# Tuning a nanobody against a plastocyanin-like domain-containing protein

The target is a plastocyanin-like domain-containing protein from unclassified Crocinitomicaceae.

Target sequence: MFGRLTSPLRSLGFVALAISLFSFEGNTRLQWNLQNDSSEAVYVVHKAWDYSAVPPDTLSVAAGETYLLGVNDILGGNSIPWDPASFIDTLFVTSATGALCTKDWTNTENWWMVSQEERRIPSSWSHTYFFRVEDADF

Starting nanobody, numbered sequentially along the chain: QVQLQESGGGLVQPGGSLRLSCAASGSISSDNVNGWYRQAPGKQRELVAAIYSEDYIFYADSVKGRFTISRDNAKNTVYLQMNSLKPEDTAVYYCTAIDLDTREQYWGQGTQVTVSS

All structures and binding effects described here are computed predictions, not laboratory measurements.

## 1. F58M + R103I

What happens when the binder takes methionine at 58 in CDR2 and isoleucine at 103 in CDR3?

Prediction: The variant ranks far lower than the starting design, which remains the reference. Binder Phe58 rests against target Tyr43, Leu59 and Ser60, while Arg103 only grazes the target. The variant has no reliable pose, and neither change can be blamed alone.

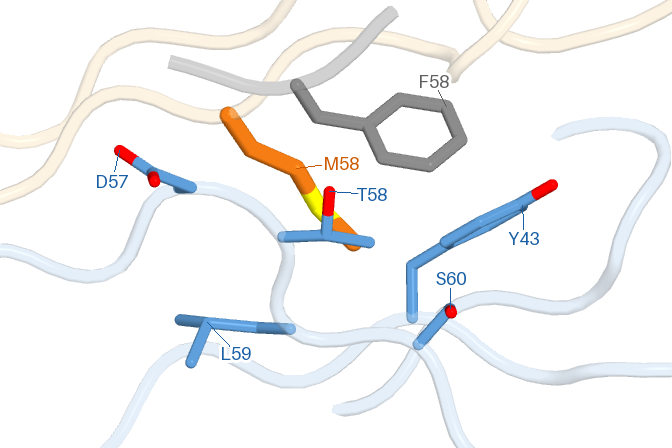
F58M is shown near target Tyr43, Leu59 and Ser60, with the old side chain gray, the new one orange and target residues blue. Throughout, dashed lines are the polar contacts of just the one model drawn; a bond that most other predictions lack is treated as absent in the text.

## 2. Y56L + F58L

How do two leucines compare with these CDR2 aromatics?

Prediction: Expected binding is about the same, and the reference stays. Binder Leu56 keeps target Pro56 and trades Pro55 for Asp57; binder Leu58 keeps target Tyr43 and Leu59 and trades Ser60 for Thr58. Elsewhere, binder Arg103 gains a salt bridge to target Asp104. Neither ring seems essential.

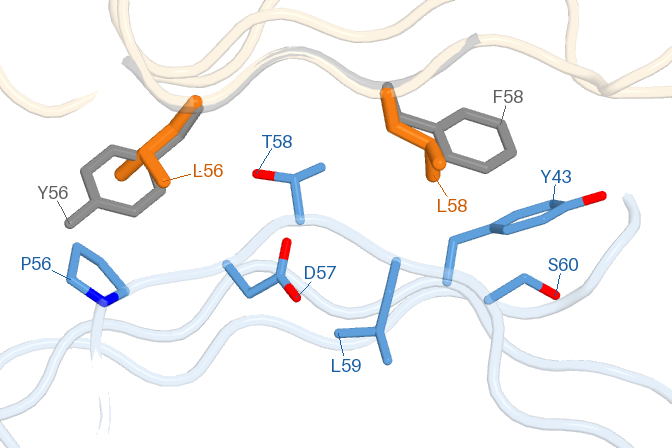
Y56L + F58L appears beside target Tyr43, Pro56 and Leu59, with the old binder overlaid on the new pose.

## 3. V33Y + Y52M

What if CDR1 gains a tyrosine while CDR2 swaps one for methionine?

Prediction: The pair is expected to help and becomes the reference. Both positions still touch target Val45, although Met52 lacks the old tyrosine's contact with target Pro56. Binder Gln44 gains a hydrogen bond to target Glu40, and binder Gln105 exchanges packing against target Leu100 for a bond to its backbone. Redistributing bulk may seat the binder better.

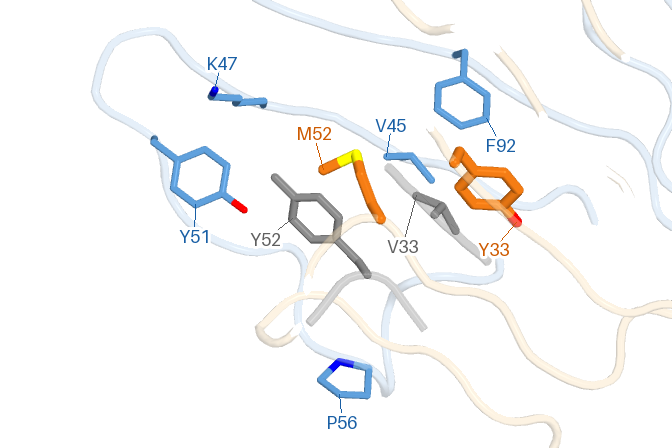
V33Y + Y52M is drawn with target Val45, Pro56 and Phe92.

## 4. Y33I + F58V

How does the binder fare with beta-branched side chains at 33 and 58?

Prediction: Modelled binding is much weaker, so the reference stands. Its Tyr33 covers target Val45, and its Phe58 meets target Tyr43 and Leu59. The variant cannot be placed with confidence; shrinking both side chains together may remove too much packing.

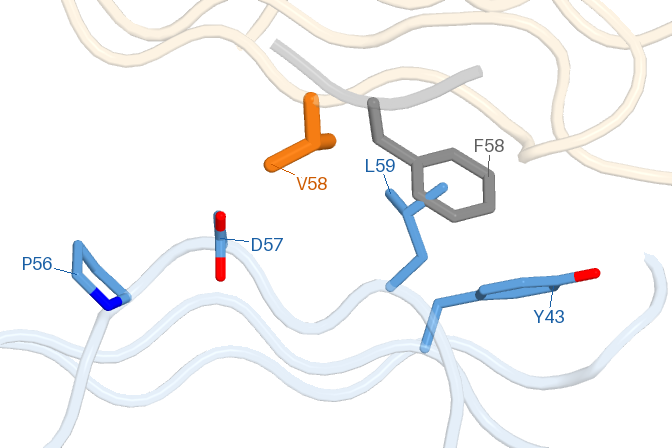
F58V is shown with target Tyr43 and Leu59.

## 5. Y33P + F58Y + R103K + Q105G

What follows from changing all three CDRs at once?

Prediction: This variant is far inferior by the score and is dropped. In the reference, Tyr33 and Phe58 supply packing, Arg103 pairs with target Asp104, and Gln105 bonds to the backbone of target Gly98 and Leu100. No dependable pose remains. Proline and glycine could disturb the binder's backbone, but four simultaneous changes obscure the cause.

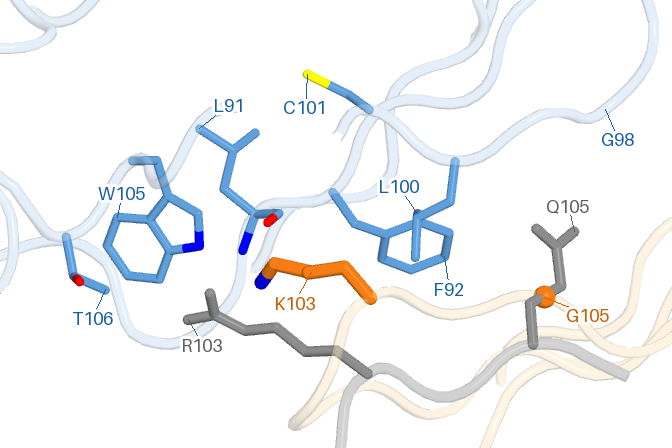
R103K + Q105G is overlaid on the earlier pose near target Phe92, Gly98 and Leu100.

## 6. Y33A + Y56F

Suppose one binder tyrosine becomes alanine and another phenylalanine: what would you expect?

Prediction: The changes are predicted to weaken binding sharply and are not kept. No convincing complex emerges. Binder Tyr56 has no consistent partner in the reference, so removing the Tyr33 ring from target Val45 is the likelier cause, though it is not tested separately.

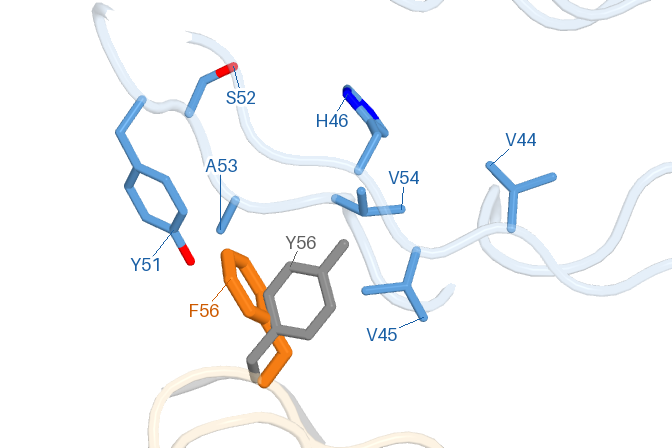
Y56F is superimposed on the earlier pose beside target Val45, His46 and Tyr51.

## 7. I98L

Does moving a methyl branch in CDR3 matter?

Prediction: The variant ranks about level, leaving the reference in place. Binder Leu98 lies against target Phe92 as isoleucine does, although binder Gln105 loses its bond to the backbone of target Leu100. Either aliphatic shape apparently suits the ring.

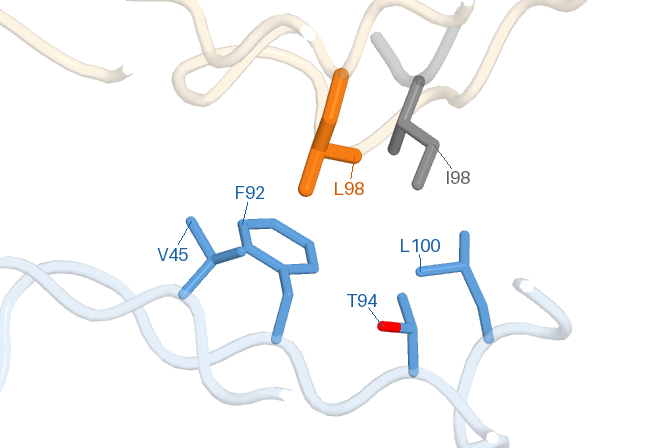
I98L is drawn among target Val45, Phe92, Thr94 and Leu100.

## 8. Y33F + M52L + F58L + R103E

How do three hydrophobic swaps combine with a charge reversal in CDR3?

Prediction: Together they are expected to hurt, and the reference holds. Binder positions 33 and 52 still meet target Val45, and 58 still meets target Tyr43 and Leu59. Binder Glu103 lies against target Phe92, without arginine's salt bridge to Asp104. That loss may contribute, but so may the other changes.

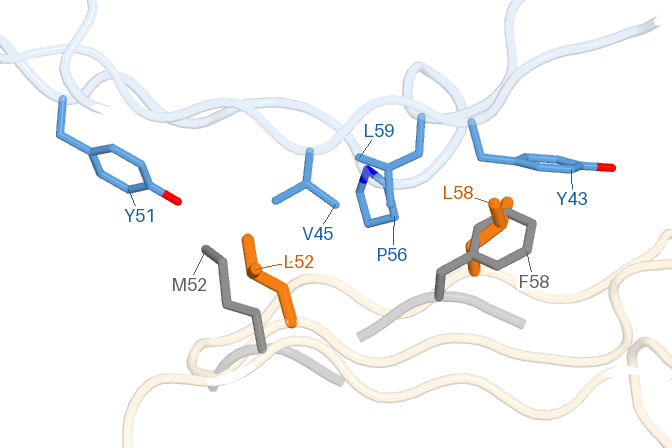
M52L + F58L appears with target Tyr43, Val45 and Leu59.

## 9. I28L + N32V + Y33V + F58L

Where do three aliphatic replacements in CDR1 and a leucine at 58 leave the design?

Prediction: Computed binding is essentially unchanged, and the reference stays. Binder positions 28 and 32 have no steady partner before or after. Val33 retains target Val45, and Leu58 adds target Thr58. A new salt bridge from binder Asp31 to target Lys47 may offset the bond lost between binder Gln105 and target Leu100.

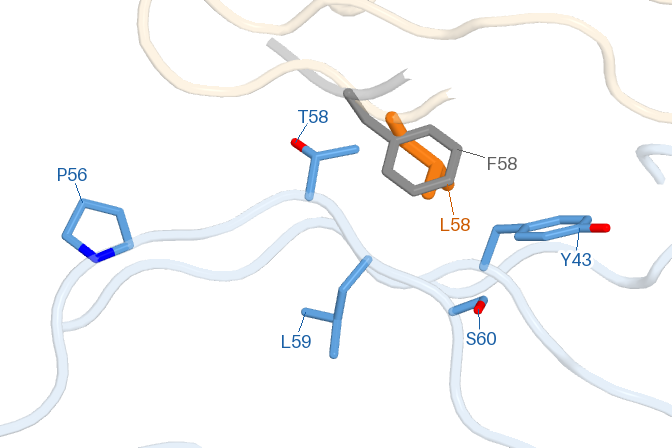
F58L is shown beside target Tyr43, Thr58 and Leu59.

## 10. Y56W + L100T

What comes of a larger ring in CDR2 and a small polar residue in CDR3?

Prediction: The variant is comparable by the score and is not adopted. Unlike the tyrosine, binder Trp56 reaches target Val45 and Lys47, while binder Thr100 preserves leucine's contact with target Phe92. Added contact need not raise a design's rank.

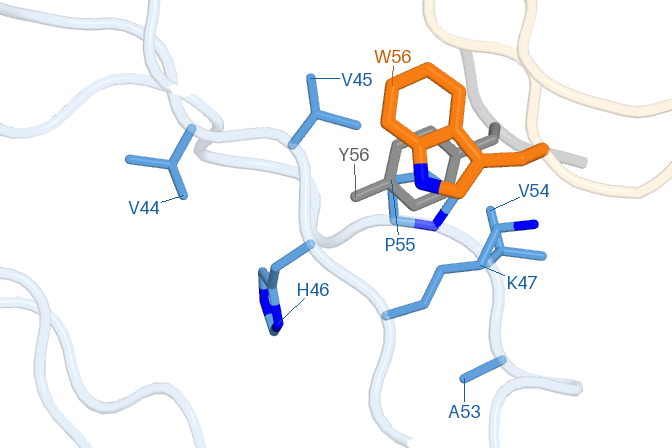
Y56W is pictured with target Val45, Lys47 and Pro55.

## 11. F58A + I98Y

What if the binder gives up a ring at 58 and gains one at 98?

Prediction: It ranks far lower, and the reference is retained. Its placement becomes uncertain. Alanine may be too short to replace phenylalanine against target Tyr43 and Leu59, and tyrosine may crowd target Phe92 where isoleucine fits.

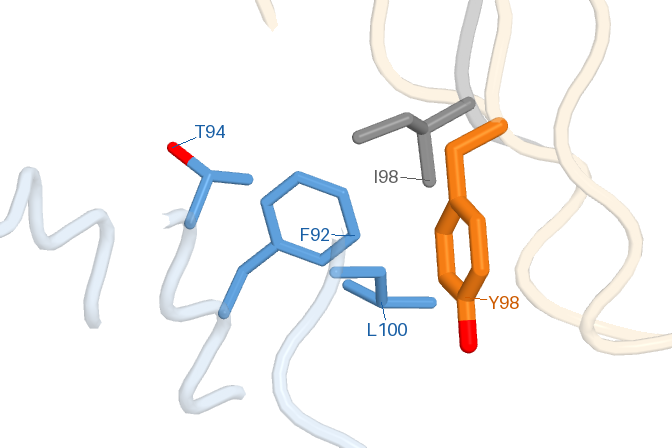
I98Y is drawn near target Phe92, Thr94 and Leu100.

## 12. Y56S + F58I + I98L + Q105L

How do serine and isoleucine in CDR2 work alongside two leucines in CDR3?

Prediction: Modelled binding is much stronger, making this the new reference. The pose shifts. Binder Ser56, replacing an unengaged tyrosine, hydrogen-bonds to target Asp57 and the backbone of Thr58. Binder Ile58 adds target Thr58 to its Tyr43 and Leu59 contacts. Binder Tyr33 also touches and hydrogen-bonds to that threonine, and Met52 reaches target Pro56.

In CDR3, Leu98 stays on target Phe92, while Leu105 gives up glutamine's hydrogen bonds and merely brushes target Gly98. Smaller CDR2 side chains plausibly let the binder settle against the target strand, though no single change can claim the gain.

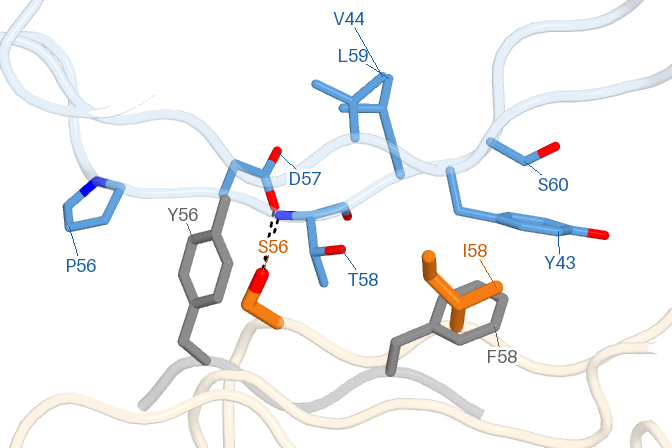
Y56S + F58I is shown with target Tyr43, Asp57, Thr58 and Leu59.

## 13. M52Y + L105T

What does restoring the binder's original Tyr52 do, together with threonine at 105?

Prediction: The pair is expected to hurt greatly and is set aside. Tyr52 keeps target Pro56 but trades Thr58 for Pro55, and Thr105 only skims target Leu100. Binder Ser56 loses its hydrogen bonds, suggesting that the bulkier ring holds CDR2 away from the strand.

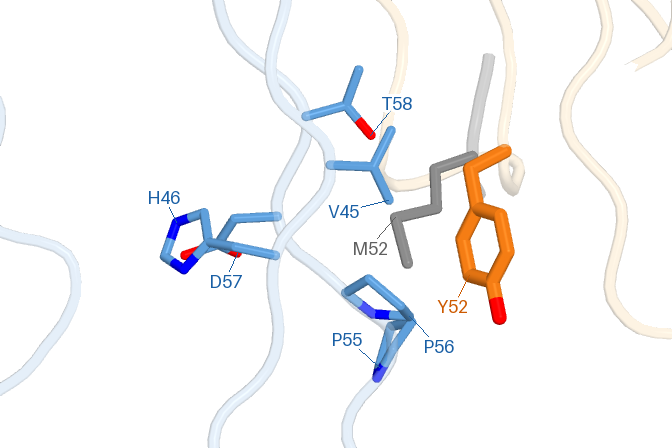
M52Y appears beside target Pro55, Pro56, Asp57 and Thr58.

## 14. N32V

What is the effect of valine alone at 32 in CDR1?

Prediction: The variant is superior by the score and becomes the reference. Neither asparagine nor valine steadily touches the target, so contacts do not explain this. The same change is part of the neutral variant 9, so its effect may depend on context.

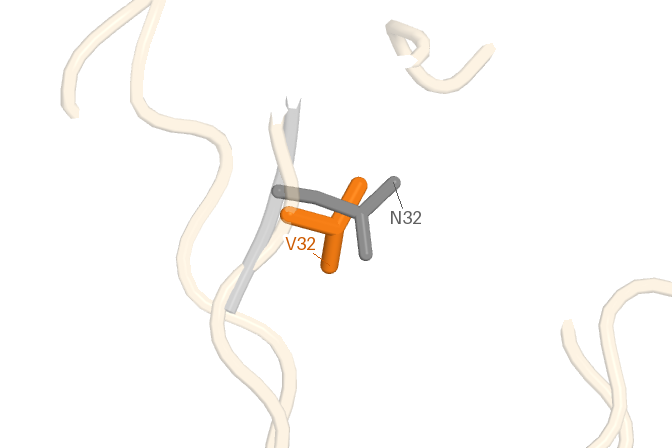
N32V is shown with no target residue near enough to draw.

## 15. Y33D

How does an acidic side chain behave at binder position 33?

Prediction: It is predicted to weaken binding severely, and the reference keeps tyrosine. That residue lies against target Val45 and Thr58 and hydrogen-bonds to the latter; aspartate yields no trustworthy pose. A short, charged group probably suits this partly hydrophobic patch poorly.

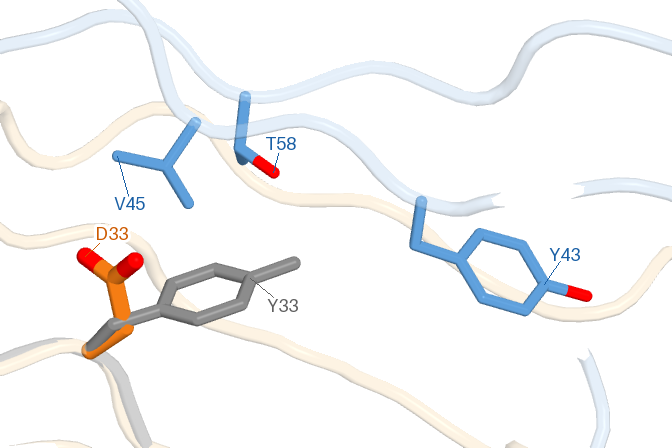
Y33D is overlaid on the earlier pose near target Tyr43, Val45 and Thr58.

## 16. Y33R + I58L

And a basic side chain there, with leucine at 58?

Prediction: The variant ranks much lower and is not kept. Binder Arg33 still touches target Val45 but hydrogen-bonds to Thr94 instead of Thr58. Binder Leu58 trades target Thr58 for Ser60, and binder Gln44 and Ser53 lose target Glu40 and Pro55, respectively. Leucine is tolerated at 58 earlier, which points toward arginine, although the pose has since shifted.

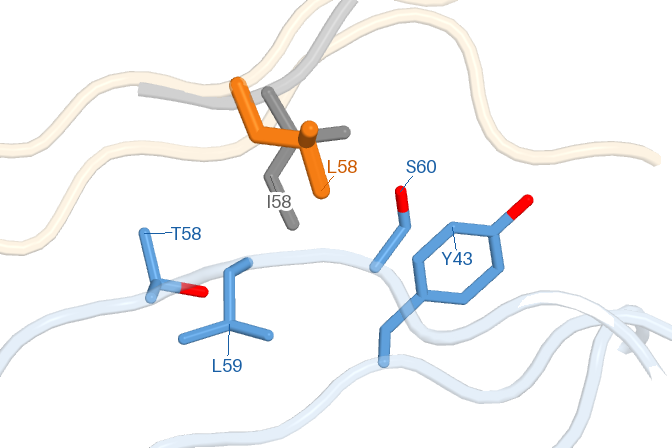
I58L is drawn with target Tyr43, Thr58, Leu59 and Ser60.

## 17. I58P

What does proline do at 58 in CDR2?

Prediction: Computed binding is far weaker, so the reference stands. Binder Ile58 spans target Tyr43, Thr58 and Leu59, whereas the proline variant finds no reliable placement. Proline has less reach and no backbone NH, so it may disrupt both packing and local structure.

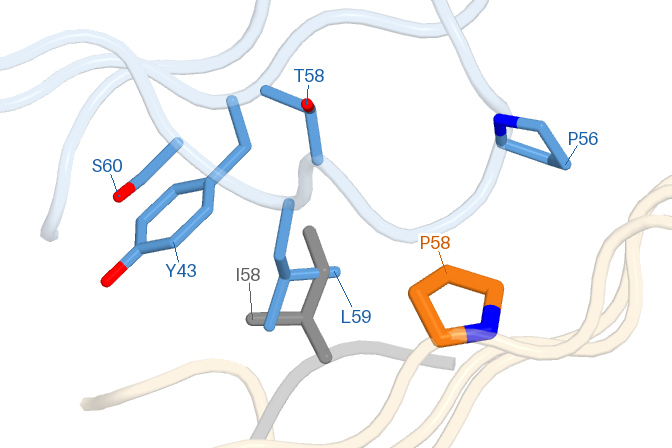
I58P is pictured near target Tyr43, Thr58 and Leu59.

## What this target wants from a binder

The best design is variant 14, which ranks far higher than the start and has a confidently predicted interface. It carries N32V + V33Y + Y52M + Y56S + F58I + I98L + Q105L.

Final sequence: QVQLQESGGGLVQPGGSLRLSCAASGSISSDVYNGWYRQAPGKQRELVAAIMSEDSIIYADSVKGRFTISRDNAKNTVYLQMNSLKPEDTAVYYCTALDLDTRELYWGQGTQVTVSS

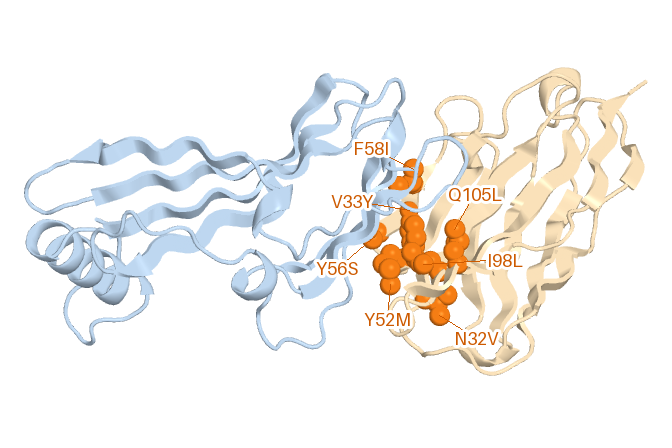
The whole final complex shows the target in pale blue and the binder in pale orange, with side chains that differ from the start as orange spheres.

The predictions favor hydrophobic packing combined with hydrogen bonds around the target's Asp57 to Leu59 strand. On the binder, that means tyrosine at 33 for target Val45 and Thr58, flexible methionine at 52, small polar serine at 56, and isoleucine at 58 across target Tyr43, Thr58 and Leu59. These residues arrive in groups, so the support is for the combination. Valine at 32 is also favored, without direct contact.

Binder Leu98, Leu100 and Arg103 offer aliphatic surface to target Phe92. Framework residues Tyr37, Gln44, Arg45, Leu47 and Trp107, never varied here, engage target Glu40, Tyr43, Thr97 and Gly98.

The predictions argue most directly against aspartate at binder position 33 and proline at 58. With less certainty, since other changes accompany them, they also disfavor arginine, alanine or proline at 33, alanine, valine or methionine at 58, and tyrosine at 98 or, once Ser56 bonds to the strand, at 52.